The target is the periplasmic divalent cation tolerance protein CutA from Candidatus Omnitrophota.

Target sequence: MKYCMVFMTAPQGPEARSLADMLLKKRLCACVNIVKGMASFFWWQGRIDAARESLLIAKTEQRLLKKIVREVRRVHSYSVCEIIAMPIVAGSAPYLEWISASLRKGRTA

Starting nanobody, numbered sequentially along the chain: EVQLVESGGGLVQAGESLRLSCAASGSIPDLLYMGWYRQPPGKQREGVAAILSDGTIDYAESVKGRFAISKANAKNTVYLQMNSLRPEDTAVYYCKVVTTDGQYWGQGTQVTVSS

Predicted starting complex, target first:
Amino acid sequence: MKYCMVFMTAPQGPEARSLADMLLKKRLCACVNIVKGMASFFWWQGRIDAARESLLIAKTEQRLLKKIVREVRRVHSYSVCEIIAMPIVAGSAPYLEWISASLRKGRTA
Amino acid sequence: EVQLVESGGGLVQAGESLRLSCAASGSIPDLLYMGWYRQPPGKQREGVAAILSDGTIDYAESVKGRFAISKANAKNTVYLQMNSLRPEDTAVYYCKVVTTDGQYWGQGTQVTVSS
């Protein structure tokens, strides 16, 4: 199985938590870390702009990346969403297995 | 499908208060958050206040201490109490609901604060 980390940004407010909740409820990610208070500087409409944002780091399988991009775009407030992925080249076997197990739909009792 | 009905906008003088309400029709399964956005004249739409499904509340820095968001779960209604209004609060205010399957917007209600 090929695993990846997905990096996403969101404005401060409800969006970061909302994205994380959506991804987890749809079993598109095993976990999402949210880091608040990130200072962002970027080119926008011909000028350098600044914002305070949250960083989301999701752990998942590479096979889900297209669906993640689609579902995030449906609920994200940004018109240009930062959604980029990096492969996980190695990790502890129990943790990687836990990622895969968490993505499988289990029985709801 | 979620339908949103906003009310409570109007013309007020600086320092006065308004209360906005937004009623969401039907059941809202898999709700992520409800909140308020505003669009000042000639500017981009910006977030004002939100309540997440677990009760967590977020405010824009410019309205903290002046605005209060609340939710009446039995009525599927979110409120925005706007105190100590300033001319820069003049905007069209929009209700927003986000679910796991999409986002929904109200039609907007005008708030005008004269000096």

All structures and binding outcomes here are computed predictions, not measurements.

## Variant 1

Problem: In the binder's CDR2, Asp58 rests against the target's Gly13. What does changing aspartate 58 to tyrosine do?

Solution: The variant scores above the starting design and becomes the parent sequence. Tyr58 covers both Gly13 and Pro14 of the target, a patch that probably suits a flat ring better than a charge.

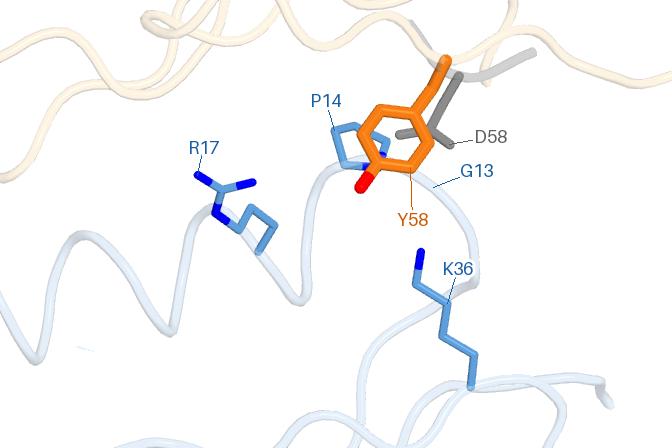
Aspartate 58 to tyrosine near the target's Gly13 and Pro14, with the old side chain gray, the new orange and target residues blue. Each close-up shows one of several predicted models, with close polar atoms joined by dashes; some don't hold up in repeat predictions, and the text doesn't count them.

## Variant 2

Problem: CDR1's Leu31 only grazes the target's Lys25. How does leucine 31 to tryptophan fare?

Solution: It scores level with the parent sequence and is not kept. Trp31 also just grazes Lys25, so its bulk apparently goes unused. The binder's Asp101 now lies near the target's like-charged Glu71.

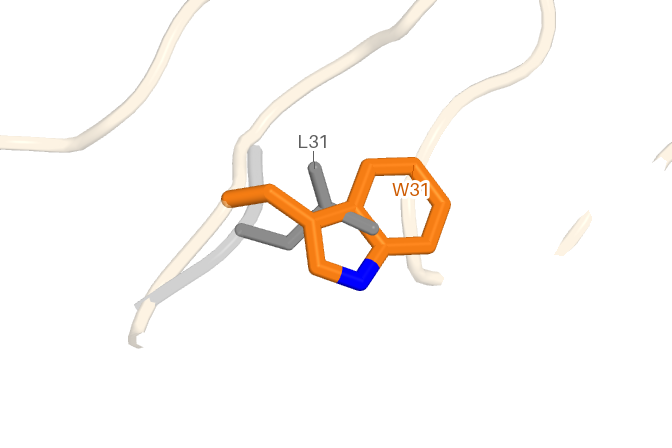
Leucine 31 to tryptophan, with no target residue close enough to draw.

## Variant 3

Problem: The binder's Leu32 lies against the target's Ser18, Asp21 and Met22, while Asp54 forms a salt bridge with target Arg17. What follows from leucine 32 to tyrosine plus aspartate 54 to tyrosine?

Solution: The variant scores far below the parent sequence, with no reliable placement on the target. Crowding at 32 or the missing charge at 54 could be responsible.

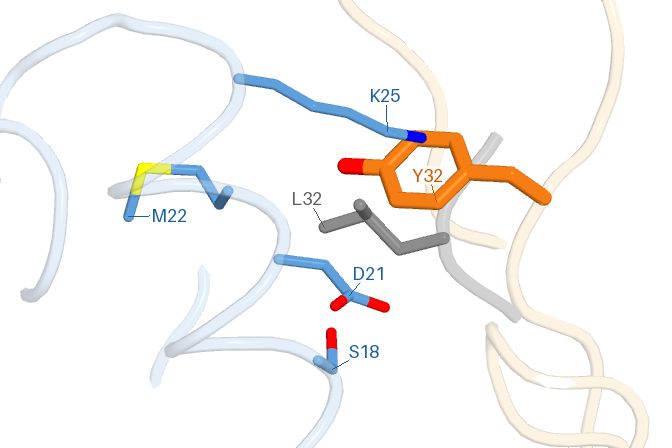
Leucine 32 to tyrosine, laid onto the earlier pose, near the target's Ser18, Asp21 and Met22.

## Variant 4

Problem: CDR1's Asp30 has no lasting target contact. Does aspartate 30 to glycine matter?

Solution: The score is about unchanged, so the parent sequence stays. Gly30 makes no lasting contact either, suggesting this side chain contributes little. Binder Asp101 again approaches target Glu71.

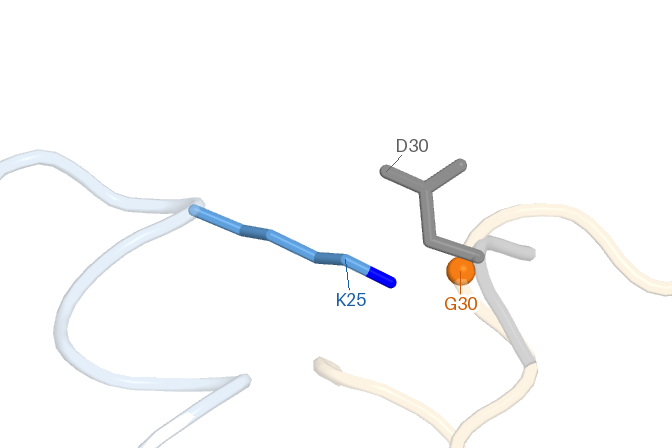
Aspartate 30 to glycine near the target's Lys25.

## Variant 5

Problem: The binder's Tyr33 touches the target's Pro14 and Ser18, and Leu52 touches target Pro14 and Arg17. What about tyrosine 33 to methionine with leucine 52 to tyrosine?

Solution: The pair scores above the parent sequence, and both changes carry forward. Tyr52 keeps leucine's contacts and hydrogen-bonds to the Pro14 backbone, while Met33 only brushes Ser18. The binder's Tyr37 gains target Pro14, Leu32 trades target Ser18 for Lys25, and Thr100 leaves target Met22. The smaller residue at 33 may make room for the new ring, though neither change is tested alone.

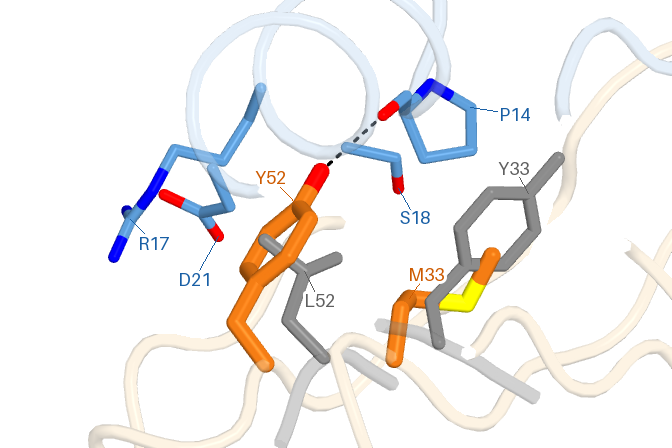
Leucine 52 to tyrosine and tyrosine 33 to methionine beside the target's Pro14, Arg17 and Ser18.

## Variant 6

Problem: The binder's Tyr52 bonds to the target's Pro14 backbone, and Asp54 pairs with target Arg17. How do tyrosine 52 to histidine and aspartate 54 to glutamine compare?

Solution: Together they score far below the parent sequence. His52 still touches Pro14 and Arg17 but lacks the backbone bond. Gln54 and binder Thr56 hydrogen-bond to Arg17, yet neutral partners may be poor substitutes for a salt bridge.

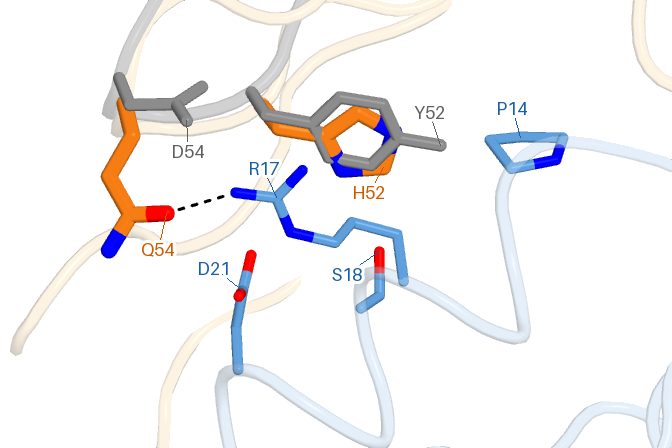
Tyrosine 52 to histidine and aspartate 54 to glutamine near the target's Pro14 and Arg17.

## Variant 7

Problem: The binder's Leu32 now meets the target's Asp21, Met22 and Lys25, and Tyr52 covers target Pro14 and Arg17. What happens with leucine 32 to phenylalanine and tyrosine 52 to isoleucine?

Solution: This variant scores far below the parent sequence and has no dependable pose. Isoleucine cannot supply tyrosine's hydrogen bond, and a ring at 32 may fit poorly against the target helix.

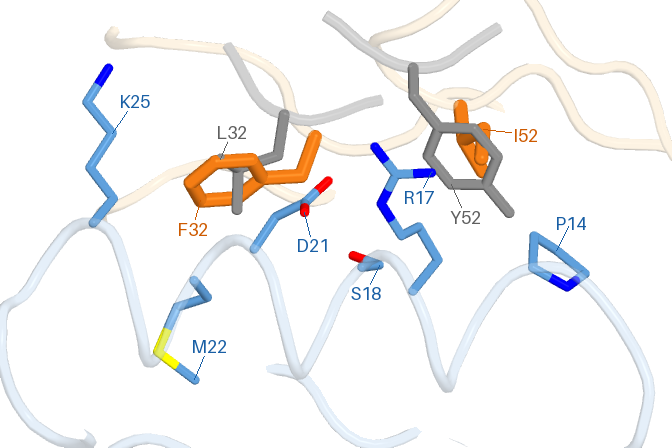
Leucine 32 to phenylalanine and tyrosine 52 to isoleucine near the target's Pro14, Arg17, Asp21 and Met22.

## Variant 8

Problem: CDR2's Ala50 sits against the target's Pro14. What is the effect of alanine 50 to leucine?

Solution: This single change scores far below the parent sequence, leaving the pose uncertain. Pro14 is already surrounded by binder side chains, so there is probably little room beyond a methyl group.

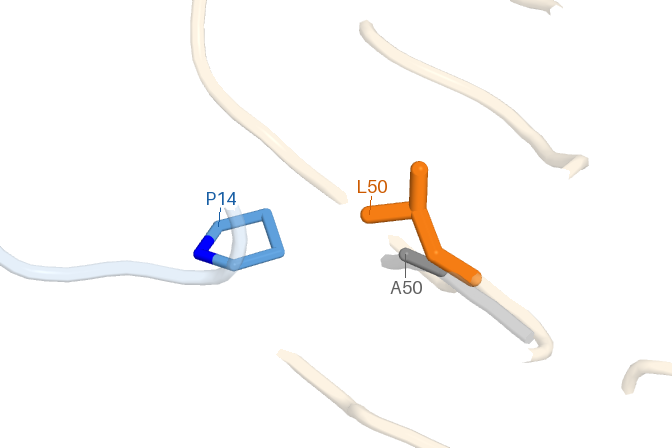
Alanine 50 to leucine beside the target's Pro14.

## Variant 9

Problem: The binder's Leu32 contacts the target's Asp21, Met22 and Lys25, and Asp54 pairs with target Arg17. How does leucine 32 to tyrosine fare alongside aspartate 54 to isoleucine?

Solution: The variant scores far below the parent sequence and cannot be placed confidently. As in variant 3, a ring arrives and an acid leaves, so their effects remain entangled.

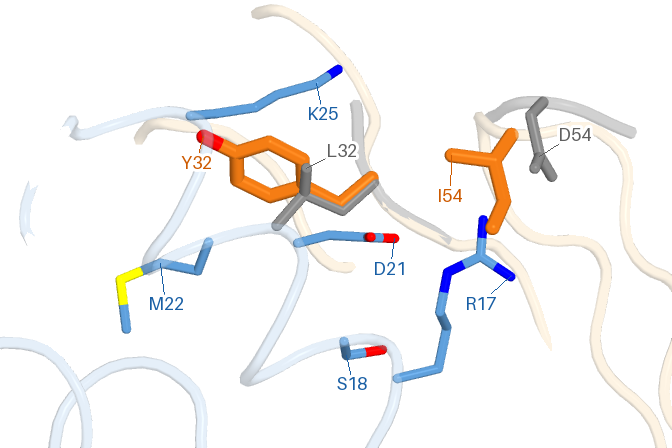
Leucine 32 to tyrosine and aspartate 54 to isoleucine, laid onto the earlier pose, near the target's Arg17, Asp21 and Met22.

## Variant 10

Problem: The binder's Tyr52 lies on the target's Pro14 and Arg17, while CDR3's Lys96 skims target Glu15. What do tyrosine 52 to lysine and lysine 96 to tryptophan bring?

Solution: They score far below the parent sequence, without a trustworthy pose. Lys52 would put positive charge beside Arg17, while Trp96 removes it near Glu15. Either could be unfavorable.

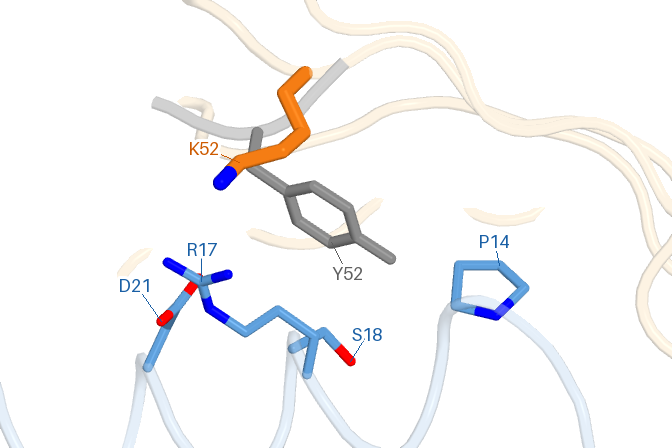
Tyrosine 52 to lysine near the target's Pro14 and Arg17.

## Variant 11

Problem: CDR3's Val98 rests on the target's Ser18 and Val75. Where does valine 98 to serine land?

Solution: It scores about even with the parent sequence and is set aside. Ser98 loses Val75 and hardly reaches Ser18, suggesting valine's nonpolar contact adds little.

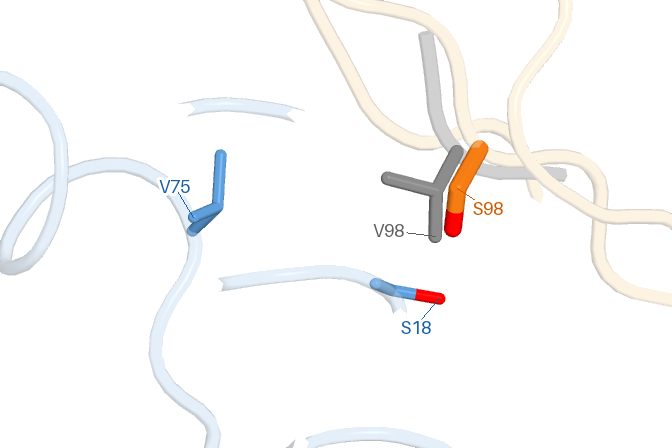
Valine 98 to serine near the target's Ser18 and Val75.

## Variant 12

Problem: The binder's Thr56 grazes the target's Arg17, and Val98 touches target Ser18 and Val75. What comes of threonine 56 to serine with valine 98 to asparagine?

Solution: The variant scores above the parent sequence and replaces it. Ser56 hydrogen-bonds to Arg17, and Asn98 to target Glu15 and Ser18. The binder's Met33 settles against Ser18 and Gln103 bonds to the Val75 backbone, though Thr100 loses its backbone bond to target Lys26. Better pairing of polar groups probably helps, but the credit cannot be divided between the changes.

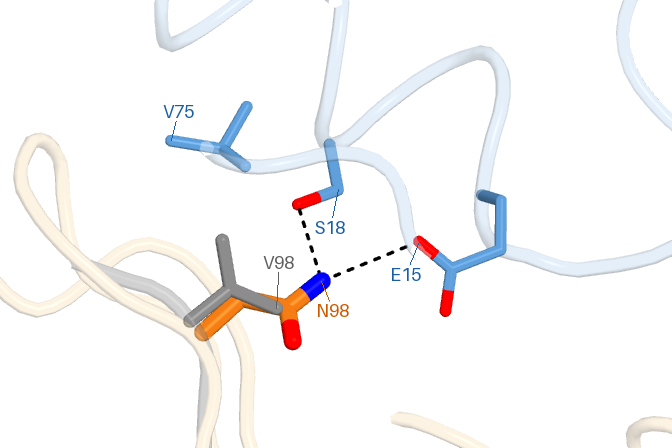
Valine 98 to asparagine near the target's Glu15, Ser18 and Val75.

## Variant 13

Problem: The binder's Tyr58 covers the target's Gly13 and Pro14. Asp101 forms salt bridges with target Lys26 and Arg74, plus a backbone bond to Arg74. What about tyrosine 58 to valine and aspartate 101 to serine?

Solution: The pair scores far below the parent sequence, and no convincing pose emerges. Losing the ring, the charge or both may loosen the ends of the interface.

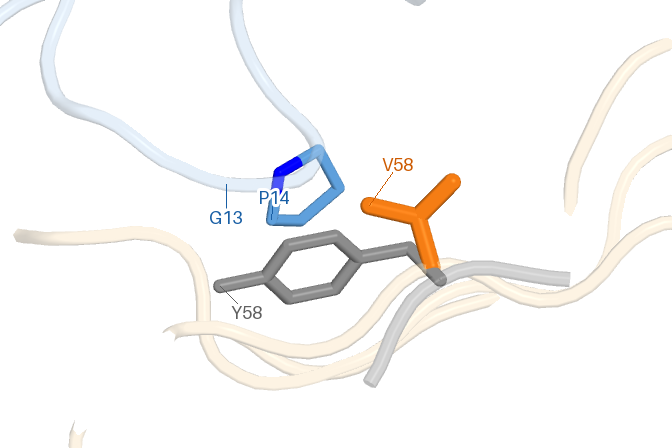
Tyrosine 58 to valine near the target's Gly13 and Pro14.

## Variant 14

Problem: The binder's Tyr52 lies against the target's Pro14 and Arg17, and Ser56 bonds to that arginine. How do tyrosine 52 to asparagine and serine 56 to arginine perform?

Solution: They score far below the parent sequence, with the placement unresolved. Asparagine offers less surface than the ring, and Arg56 may repel Arg17.

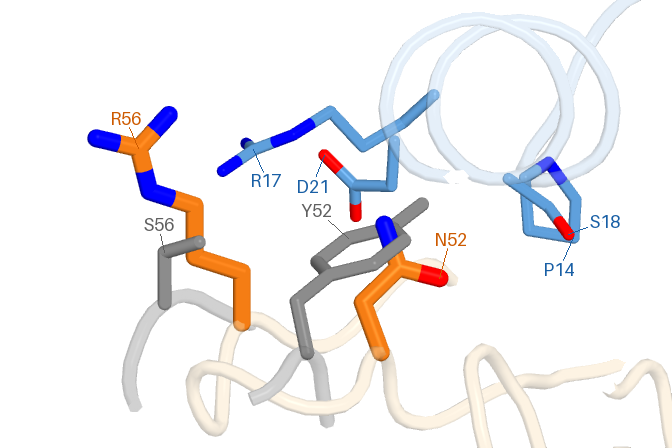
Tyrosine 52 to asparagine and serine 56 to arginine near the target's Pro14 and Arg17.

## Variant 15

Problem: The binder's Tyr52 hydrogen-bonds to the target's Pro14 backbone, and Asn98 to target Glu15 and Ser18. What follows from tyrosine 52 to tryptophan with asparagine 98 to serine?

Solution: The variant scores far below the parent sequence and lacks a reliable pose. Serine was tolerated at 98 earlier, which casts suspicion on the bulky tryptophan, although losing asparagine's bonds may also count.

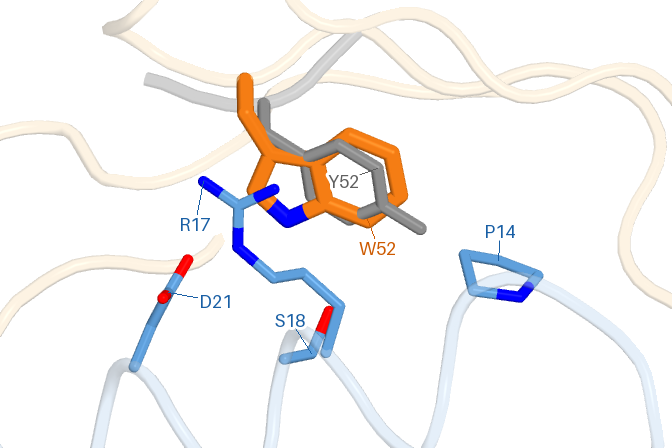
Tyrosine 52 to tryptophan near the target's Pro14 and Arg17.

## Variant 16

Problem: The binder's Tyr58 covers the target's Gly13 and Pro14, while Thr100 touches target Lys25 and makes a backbone bond to Arg74. What do tyrosine 58 to aspartate and threonine 100 to phenylalanine do?

Solution: They score far below the parent sequence, leaving no credible pose. Restoring aspartate undoes the favorable change of variant 1, and phenylalanine may crowd CDR3.

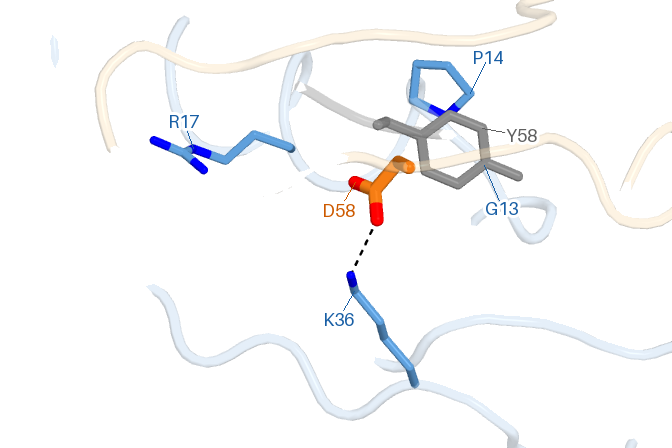
Tyrosine 58 to aspartate near the target's Gly13 and Pro14.

## Variant 17

Problem: With the binder's Thr100 contacting the target's Lys25 and Arg74, how does threonine 100 to glutamine fare alone?

Solution: It scores below the parent sequence. Gln100 only brushes target Met22, Lys25, Lys26 and Glu71. The binder's Gln103 gains a bond to target His76's backbone, but Tyr37 loses its hydrogen bond and Lys96 its salt bridge to target Glu15. The longer side chain may shift the binder.

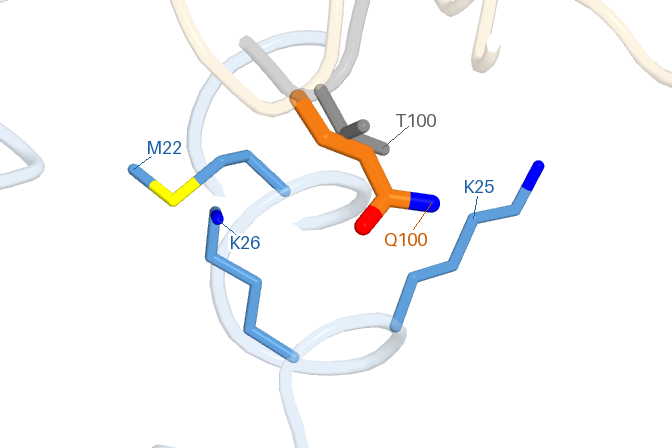
Threonine 100 to glutamine near the target's Met22, Lys25 and Lys26.

## Variant 18

Problem: The binder's Asp30 has no lasting contact, whereas Tyr58 lies on the target's Gly13 and Pro14. What happens with aspartate 30 to isoleucine and tyrosine 58 to leucine?

Solution: This variant scores far below the parent sequence, its pose uncertain. Since position 30 tolerated glycine, the lost ring is the likelier cause, though it is not isolated.

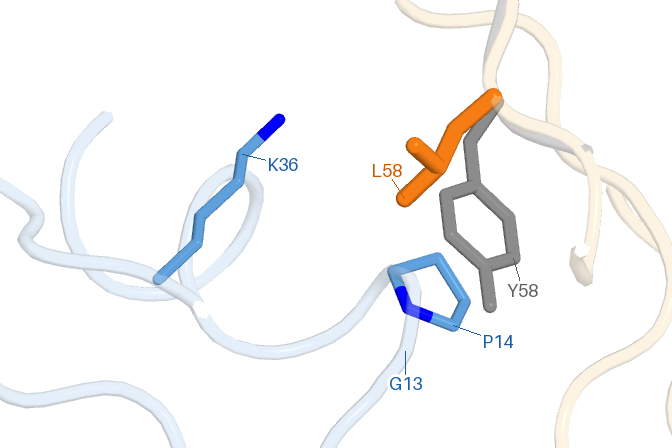
Tyrosine 58 to leucine, laid onto the earlier pose, near the target's Gly13 and Pro14.

## Variant 19

Problem: The binder's Asn98 hydrogen-bonds to the target's Glu15 and Ser18. How does asparagine 98 to tyrosine compare?

Solution: It scores below the parent sequence. Tyr98 rests on target Ser18 and Val75 without those bonds. Binder Thr100 regains its backbone bond to target Lys26, while Met33 loses Ser18. Hydrogen bonding appears more useful here than bulk.

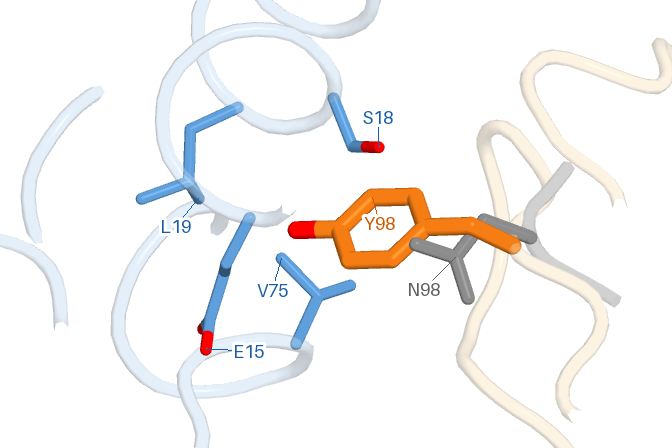
Asparagine 98 to tyrosine near the target's Glu15, Ser18 and Val75.

## What the target wants

The best design is variant 12, carrying Met33, Tyr52, Ser56, Tyr58 and Asn98. It scores far above the start, with a moderately confident predicted interface.

Final sequence: EVQLVESGGGLVQAGESLRLSCAASGSIPDLLMMGWYRQPPGKQREGVAAIYSDGSIYYAESVKGRFAISKANAKNTVYLQMNSLRPEDTAVYYCKVNTTDGQYWGQGTQVTVSS

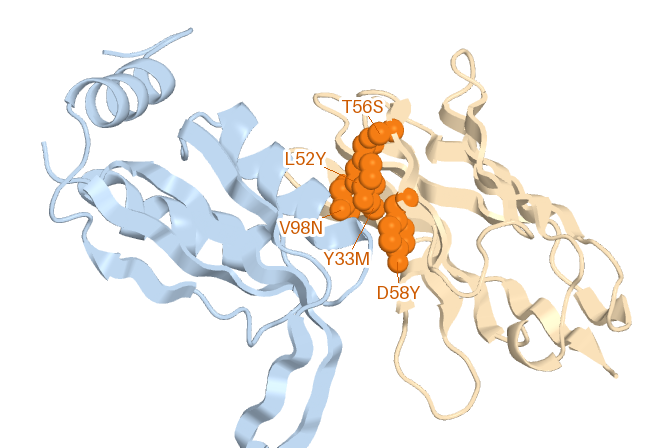
The final complex, with the target pale blue, the binder pale orange and changed side chains as orange spheres.

The predictions favor enclosing the target's Pro14 with binder tyrosines at 37, 52 and 58, alongside Met33 and a small Ala50. They also favor complementary partners for the target's charged and polar groups: binder Asp54 and Ser56 for Arg17, Tyr37 and Lys96 for Glu15, Asn98 for Glu15 and Ser18, and Asp101 for Lys26 and Arg74. Compact binder residues, Leu32 and Thr100, suit the surface around target Lys25, while positions 30 and 31 seem to contribute little.

Single changes argue against leucine at 50, tyrosine at 98 and glutamine at 100. Paired changes suggest, less certainly, avoiding rings at 32, replacements for Tyr52 or Tyr58, loss of the acids at 54 and 101, and positive charge beside the target's Arg17.